# Mutating a minibinder against a Gracilimonas RelE/ParE toxin

The site posed a problem of mixed chemistry: a binder had to cover aromatic and aliphatic side chains while accommodating the charged and polar groups among them. This surface spanned a helix, a loop and a strand of a type II toxin-antitoxin system RelE/ParE family toxin from Gracilimonas. All structures and binding effects described here were predicted by computer, not measured at the bench.

Target sequence: MASDVTLFWSEKAIRDLENILEYLKSEWTTKEVNQFRTSLKYRLNLIKNYPKLFSPSTAKPNLRRSVLSKQTSIYYHINSQDQRVTIVRLFDNRMDIGKL

Starting binder, 82 residues: NRLRRIKKKLLKLAKKFVKKFGNKELDKAAEYFEEQLSKVDSQSELQKLVDALVEALKDVLGDDNPEDLEAFVKEFRAIAAQ

Modelled complex:
Amino acid sequence: MASDVTLFWSEKAIRDLENILEYLKSEWTTKEVNQFRTSLKYRLNLIKNYPKLFSPSTAKPNLRRSVLSKQTSIYYHINSQDQRVTIVRLFDNRMDIGKL
Amino acid sequence: NRLRRIKKKLLKLAKKFVKKFGNKELDKAAEYFEEQLSKVDSQSELQKLVDALVEALKDVLGDDNPEDLEAFVKEFRAIAAQ
């Protein structure tokens, strides 16, 4: 039905996710961490199934941005005639503020 | 049939809603929705696409028009459930 899209992760996006999960595990309950995982899974499925639905990022128009929550955004790239979606970065404003 | 009728209603409502804003990103989301909707053959696929459009509109509108968006989402989901 939808186009057959393969979802890949950049090395940086994998590290972003690991850092976000580490932060959540240190500051929040297991239930809240699992809610994040569930929400992320759901949003990634939307991106995979409808990759052109979310808007290009204003700052980097070759990347698209999908908002997971007030705190977390997903940046991704559609590659090679829409057959491949690469998760390029995850941004979480709680993490960035803490590291400043 | 029932699915085809639902699809027509959803598209009409979505185009009417996004037209209010004169926003290119909303217009593009509605155009993509129309394209994907033509491929939907089941209620399950319909619901997934409906959820996806709602999330895309939220991404663009953010907190700017909460009452308009809430009213649209309520009506949009009600039609999808017919």
């Amino acid at each position: 039905m939808a186009s057959d899209v393969t979802l890949f992760w950049s090395e940086k996006a994998i590290r972003d996710l690991e850092n976000i999960l580490e932060y959540l595990k240190s500051e929040w309950t297991t239930k809240e961490v699992n809610q994040f995982r569930t929400s992320l899974k759901y949003r990634l499925n939307l991106i995979k199934n409808y990759p052109k639905l979310f808007s290009p990022s204003t700052a980097k128009p070759n990347l698209r941005r999908s908002v997971l929550s007030k705190q977390t955004s997903i940046y991704y790239h559609i590659n090679s005639q829409d057959q491949r979606v690469t998760i390029v970065r995850l941004f979480d404003n709680r993490m960035d503020i803490g590291k400043l | 049939n029932r699915l085809r009728r639902i699809k027509k209603k959803l598209l009409k409502l979505a185009k009417k809603f996004v037209k209010k804003f004169g926003n290119k990103e909303l217009d593009k989301a509605a155009e993509y929705f129309e394209e994907q909707l033509s491929k939907v053959d089941s209620q399950s696929e319909l619901q997934k696409l409906v959820d996806a459009l709602v999330e895309a509109l939220k991404d663009v509108l953010g907190d700017d028009n909460p009452e308009d968006l809430e009213a649209f989402v309520k009506e949009f989901r009600a039609i999808a459930a017919q």

Each mutant was built on and compared with the template, the best design up to that point. Mutations always refer to the binder.

## A56I

A56, in helix 3, rested against the target's L53 and F54. Isoleucine was expected to hurt binding severely. The mutant had no reliable pose, suggesting that this hydrophobic spot lacked room for a branched side chain.

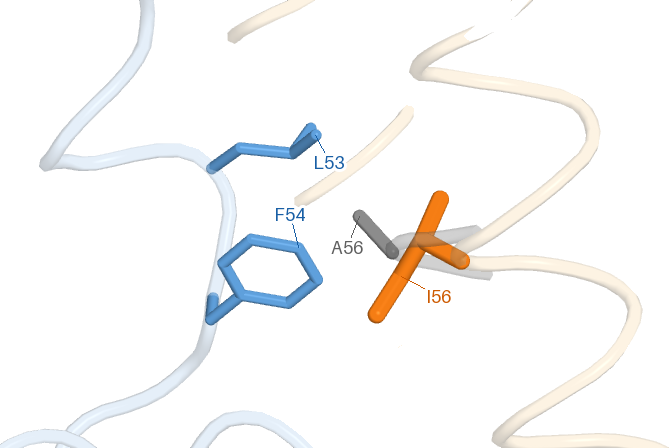
A56I beside target L53 and F54, with the old side chain gray, the new one orange and target residues blue. The close-ups each come from a single predicted structure, whose polar contacts are dashed; the description keeps to bonds found in a majority of the models.

## K39L and E55D

K39, in helix 2, grazed target M1, while E55, in helix 3, formed a salt bridge with target R43 and also touched L46 and F54. A large loss of binding was predicted, with no dependable pose. Aspartate keeps the charge but may have reached too short a distance, although K39L could also have contributed.

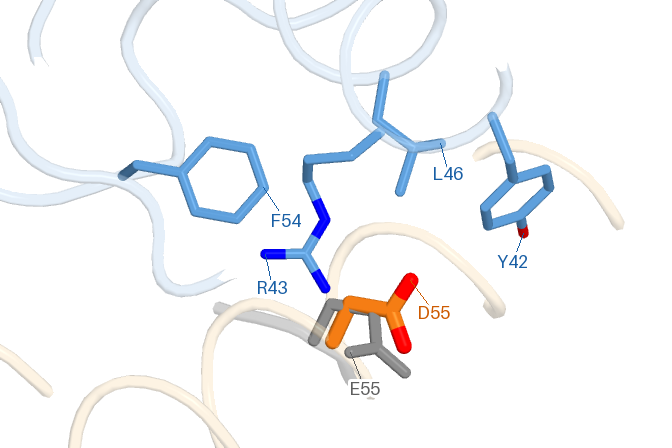
E55D with target Y42, R43, L46 and F54.

## L49F

L49, in helix 3, lay against target Y50. Phenylalanine was expected to hurt. It still met Y50, but binder E25 shifted from target S55 to P56, and binder D51 lost its hydrogen bond to target Y42. The larger ring probably nudged the binder out of register.

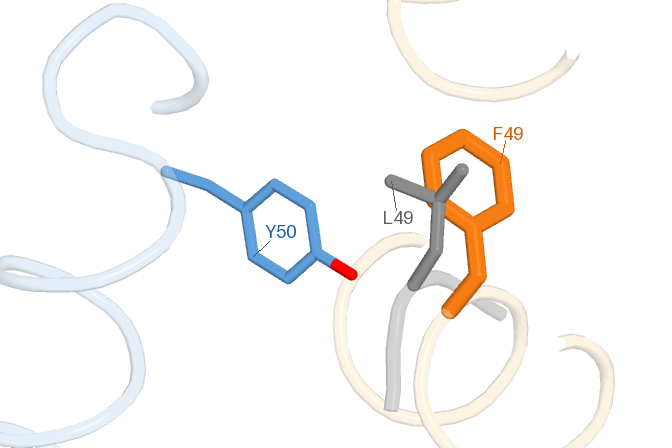
L49F beside target Y50.

## E45W and L49V

E45, in helix 3, brushed target M1 and Y50, and L49 leaned on Y50. Together these mutations were expected to hurt greatly. No credible complex emerged, perhaps because valine covered Y50 poorly or tryptophan crowded it.

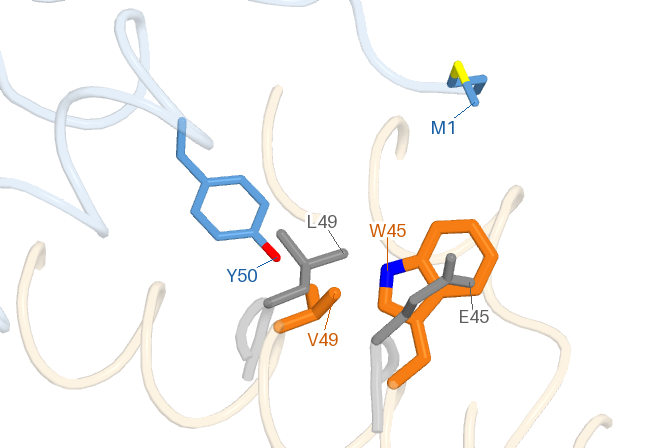
E45W and L49V near target M1 and Y50.

## A29F and D59E

A29, in helix 2, only skimmed target L53. D59, in helix 3, paired with the charge of target R43, touched F54 and V67, and hydrogen-bonded to the V67 backbone. Predicted binding fell sharply, and the pose became uncertain. A longer acid may have missed the backbone, or the new ring may have collided with the target's loop.

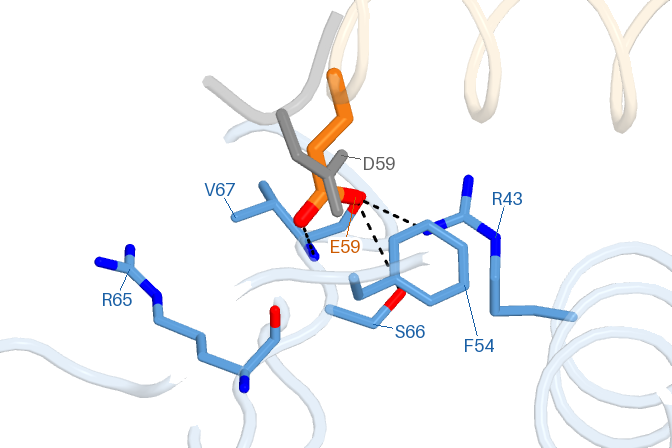
D59E among target R43, F54, R65, S66 and V67.

## V40K and A52F

V40, in a binder loop, had no lasting target contact, whereas A52, in helix 3, sat against target Y50. The pair was expected to hurt badly. With no trustworthy pose, crowding by phenylalanine was a plausible cause, but it could not be separated from the added lysine.

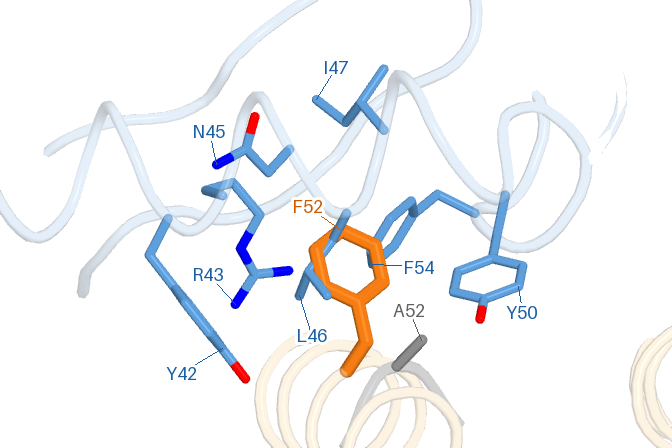
A52F overlaid on the earlier pose, with target Y42, R43, N45, L46, I47, Y50 and F54.

## V40W and E45Q

V40 made no persistent contact with the target, and E45 only grazed its M1 and Y50. The prediction was that these mutations would hurt binding. The mutant could not be placed reliably, and such marginal contacts did not explain why.

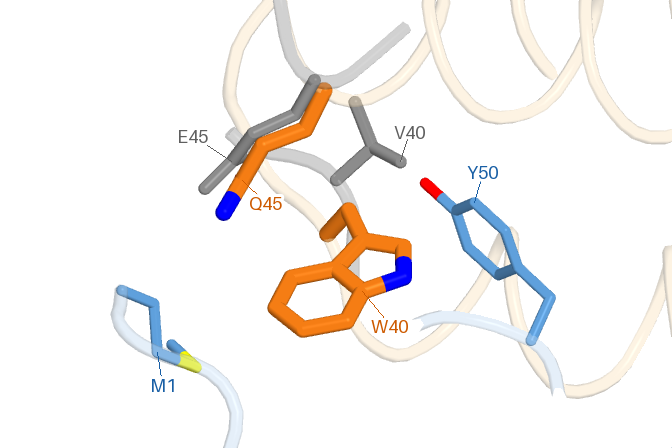
E45Q and V40W, shown with target M1 and Y50.

## E25N

E25, in helix 2, touched and hydrogen-bonded to target S55. Asparagine was expected to help, and this mutant became the template. N25 stayed against S55 without the hydrogen bond, and the bond from binder D51 to target Y42 also disappeared. The contacts therefore did not account for the gain, though a shorter, neutral side chain may have sat more comfortably here.

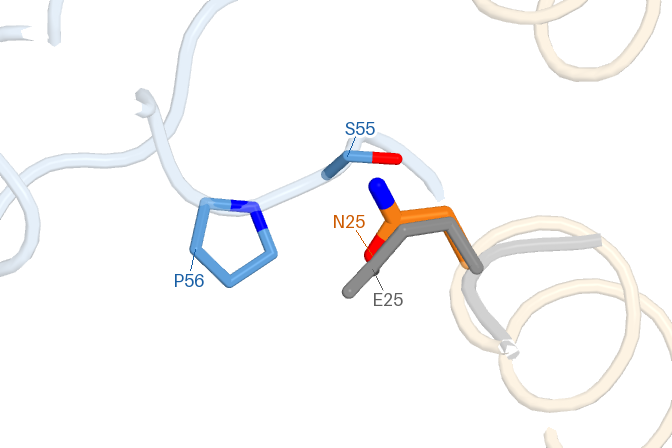
E25N beside target S55 and P56.

## D51F and D59V

D51, in helix 3, now only brushed target Y42, while D59 still engaged target R43, F54 and V67. These replacements were expected to hurt heavily, leaving no convincing pose. Valine's side chain cannot hydrogen-bond to the V67 backbone, a possible cause alongside the bulk added at position 51.

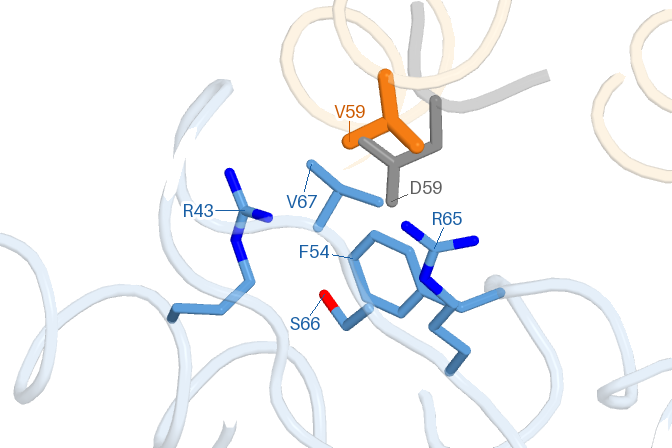
D59V among target R43, F54, R65, S66 and V67.

## E55N

In this template, E55 made a salt bridge with target R43 and lay against L46. Asparagine alone brought a steep drop in predicted binding. No reliable pose remained. Like aspartate, asparagine is one carbon shorter than glutamate, which pointed toward insufficient reach.

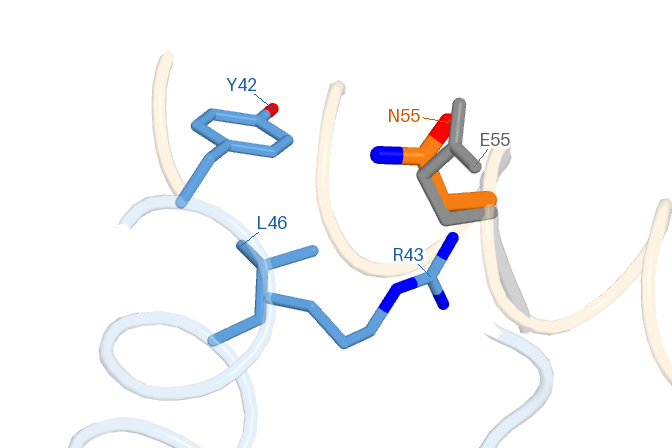
E55N overlaid on the earlier pose, with target Y42, R43 and L46.

## E55Q and V60D

E55 contacted target R43 and L46, and V60, also in helix 3, lightly touched target S55. The combination was expected to help and was carried forward.

Q55 hydrogen-bonded to target R43 and the V67 backbone, and nestled against R43 and F54. D60 hydrogen-bonded to target S55. Elsewhere, binder E45 gained a backbone hydrogen bond with target Y50, and binder D51 again bonded to and lay against target Y42. Binder D59 gave up its R43 salt bridge and F54 contact.

Glutamine keeps glutamate's length and adds a hydrogen-bond donor, so reach seemed to matter more than charge. Neither mutation could be credited alone.

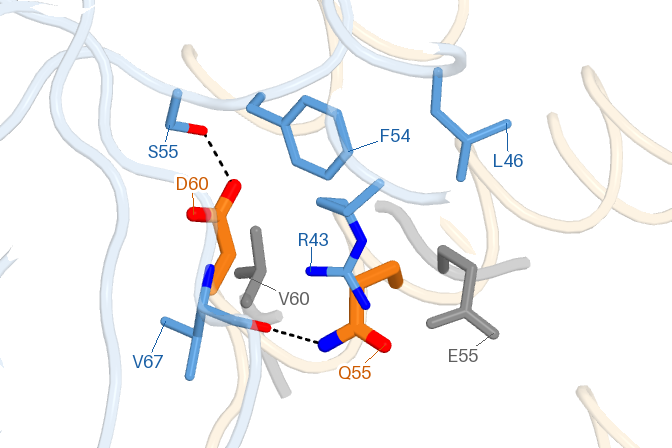
E55Q and V60D with target R43, L46, F54, S55 and V67.

## L49M

L49 still rested on target Y50. Methionine was expected to hurt considerably, and no dependable complex formed. Taken with the phenylalanine and valine mutants, this suggested that leucine's shape mattered beyond its hydrophobicity.

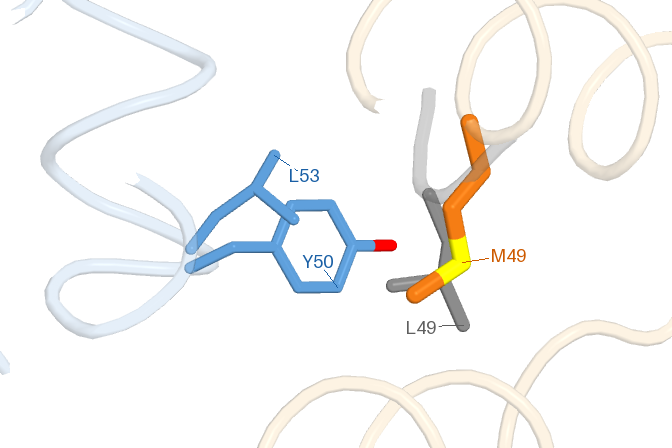
L49M near target Y50 and L53.

## K9A and E45D

K9, in helix 1, had no consistent target contact, and E45 shared a backbone hydrogen bond with target Y50. The two mutations were expected to help, and both entered the template. A9 remained off the interface, D45 kept the bond, and binder A52 lost contact with target Y50. The contacts offered no clear explanation, nor did they show which mutation mattered.

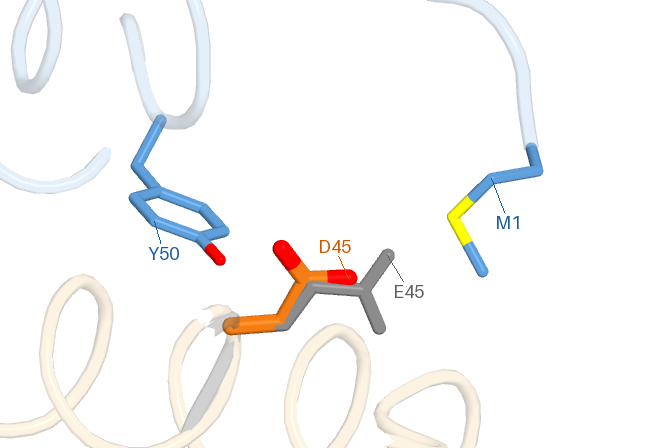
E45D near target M1 and Y50.

## K48L

K48, in helix 3, lay against target L46. Leucine left predicted binding essentially unchanged, so the template kept lysine. L48 spread across target Y42, L46, N49 and Y50, while binder D51 reached target L46 and binder A52 regained target Y50. Broader contact brought no evident benefit, perhaps because lysine's aliphatic stem already served well enough.

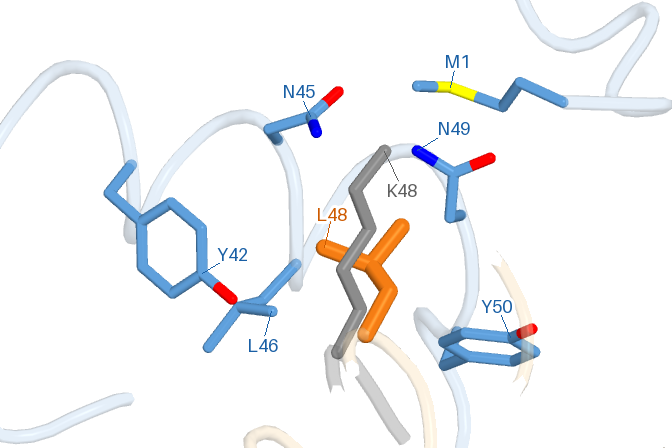
K48L among target M1, Y42, N45, L46, N49 and Y50.

## A52I

A52 now sat against target L46. Isoleucine was expected to hurt severely, and the pose became unreliable. This single mutation supported the inference from A52F that the space suited only a small side chain.

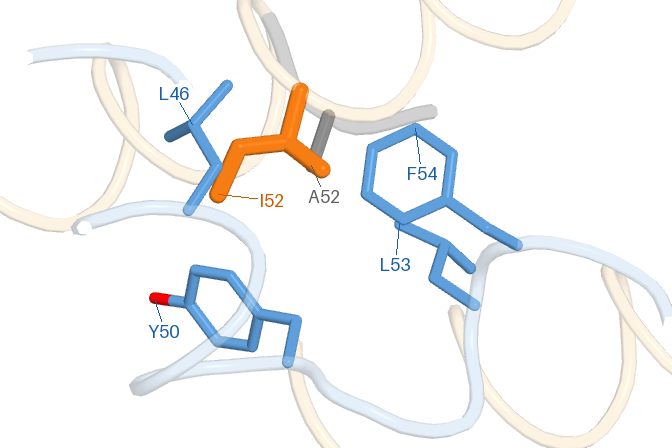
A52I overlaid on the earlier pose, with target L46, Y50, L53 and F54.

## Q36I

Q36, in helix 2, lay against target Y50. For isoleucine the prediction was a large loss of binding, with no credible pose. Branching near the backbone may have fitted the tyrosine less well than glutamine's flexible, polar side chain.

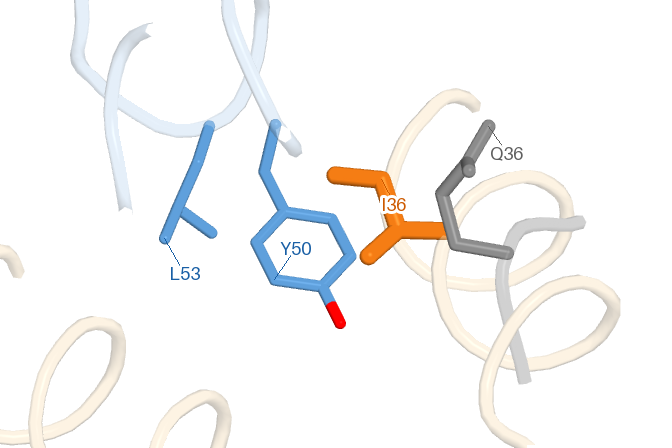
Q36I near target Y50 and L53.

## What the predictions favor

The best design carried K9A, E25N, E45D, E55Q and V60D. Its interface was modelled with confidence, and it was expected to bind far better than the starting design.

Final sequence: NRLRRIKKALLKLAKKFVKKFGNKNLDKAAEYFEEQLSKVDSQSDLQKLVDALVQALKDDLGDDNPEDLEAFVKEFRAIAAQ

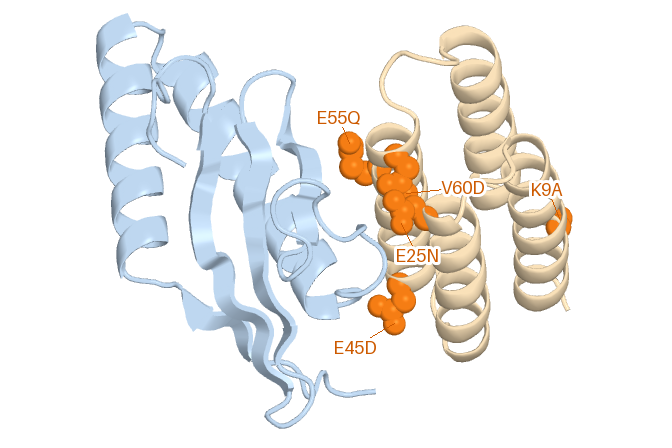
The final complex, with the target pale blue, the binder pale orange and side chains changed from the start shown as orange spheres.

Helix 3 carried most of the interface, supported by helix 2. Around target Y50, the predictions favored binder L49 and Q36, alongside Y32, which also touched target K52 and L53 but was never varied. They favored alanine at binder positions 52 and 56, facing target L46 and the L53/F54 pair respectively. Position 48 accepted lysine or leucine.

Around this core, the preferred side chains were polar and of suitable length: Q55 reaching target R43 and the V67 backbone, D59 also bonding to that backbone, D51 at target Y42, and N25 and D60 at target S55. Support for Q55, D60, D45 and A9, and for retaining D51 and D59, came only from paired mutations.

The predictions argued against enlarging A52 or A56, shortening position 55, replacing L49 with other hydrophobic residues, or putting isoleucine at 36. Close steric fit and well-placed hydrogen bonds appeared to serve this target better than extra hydrophobic bulk.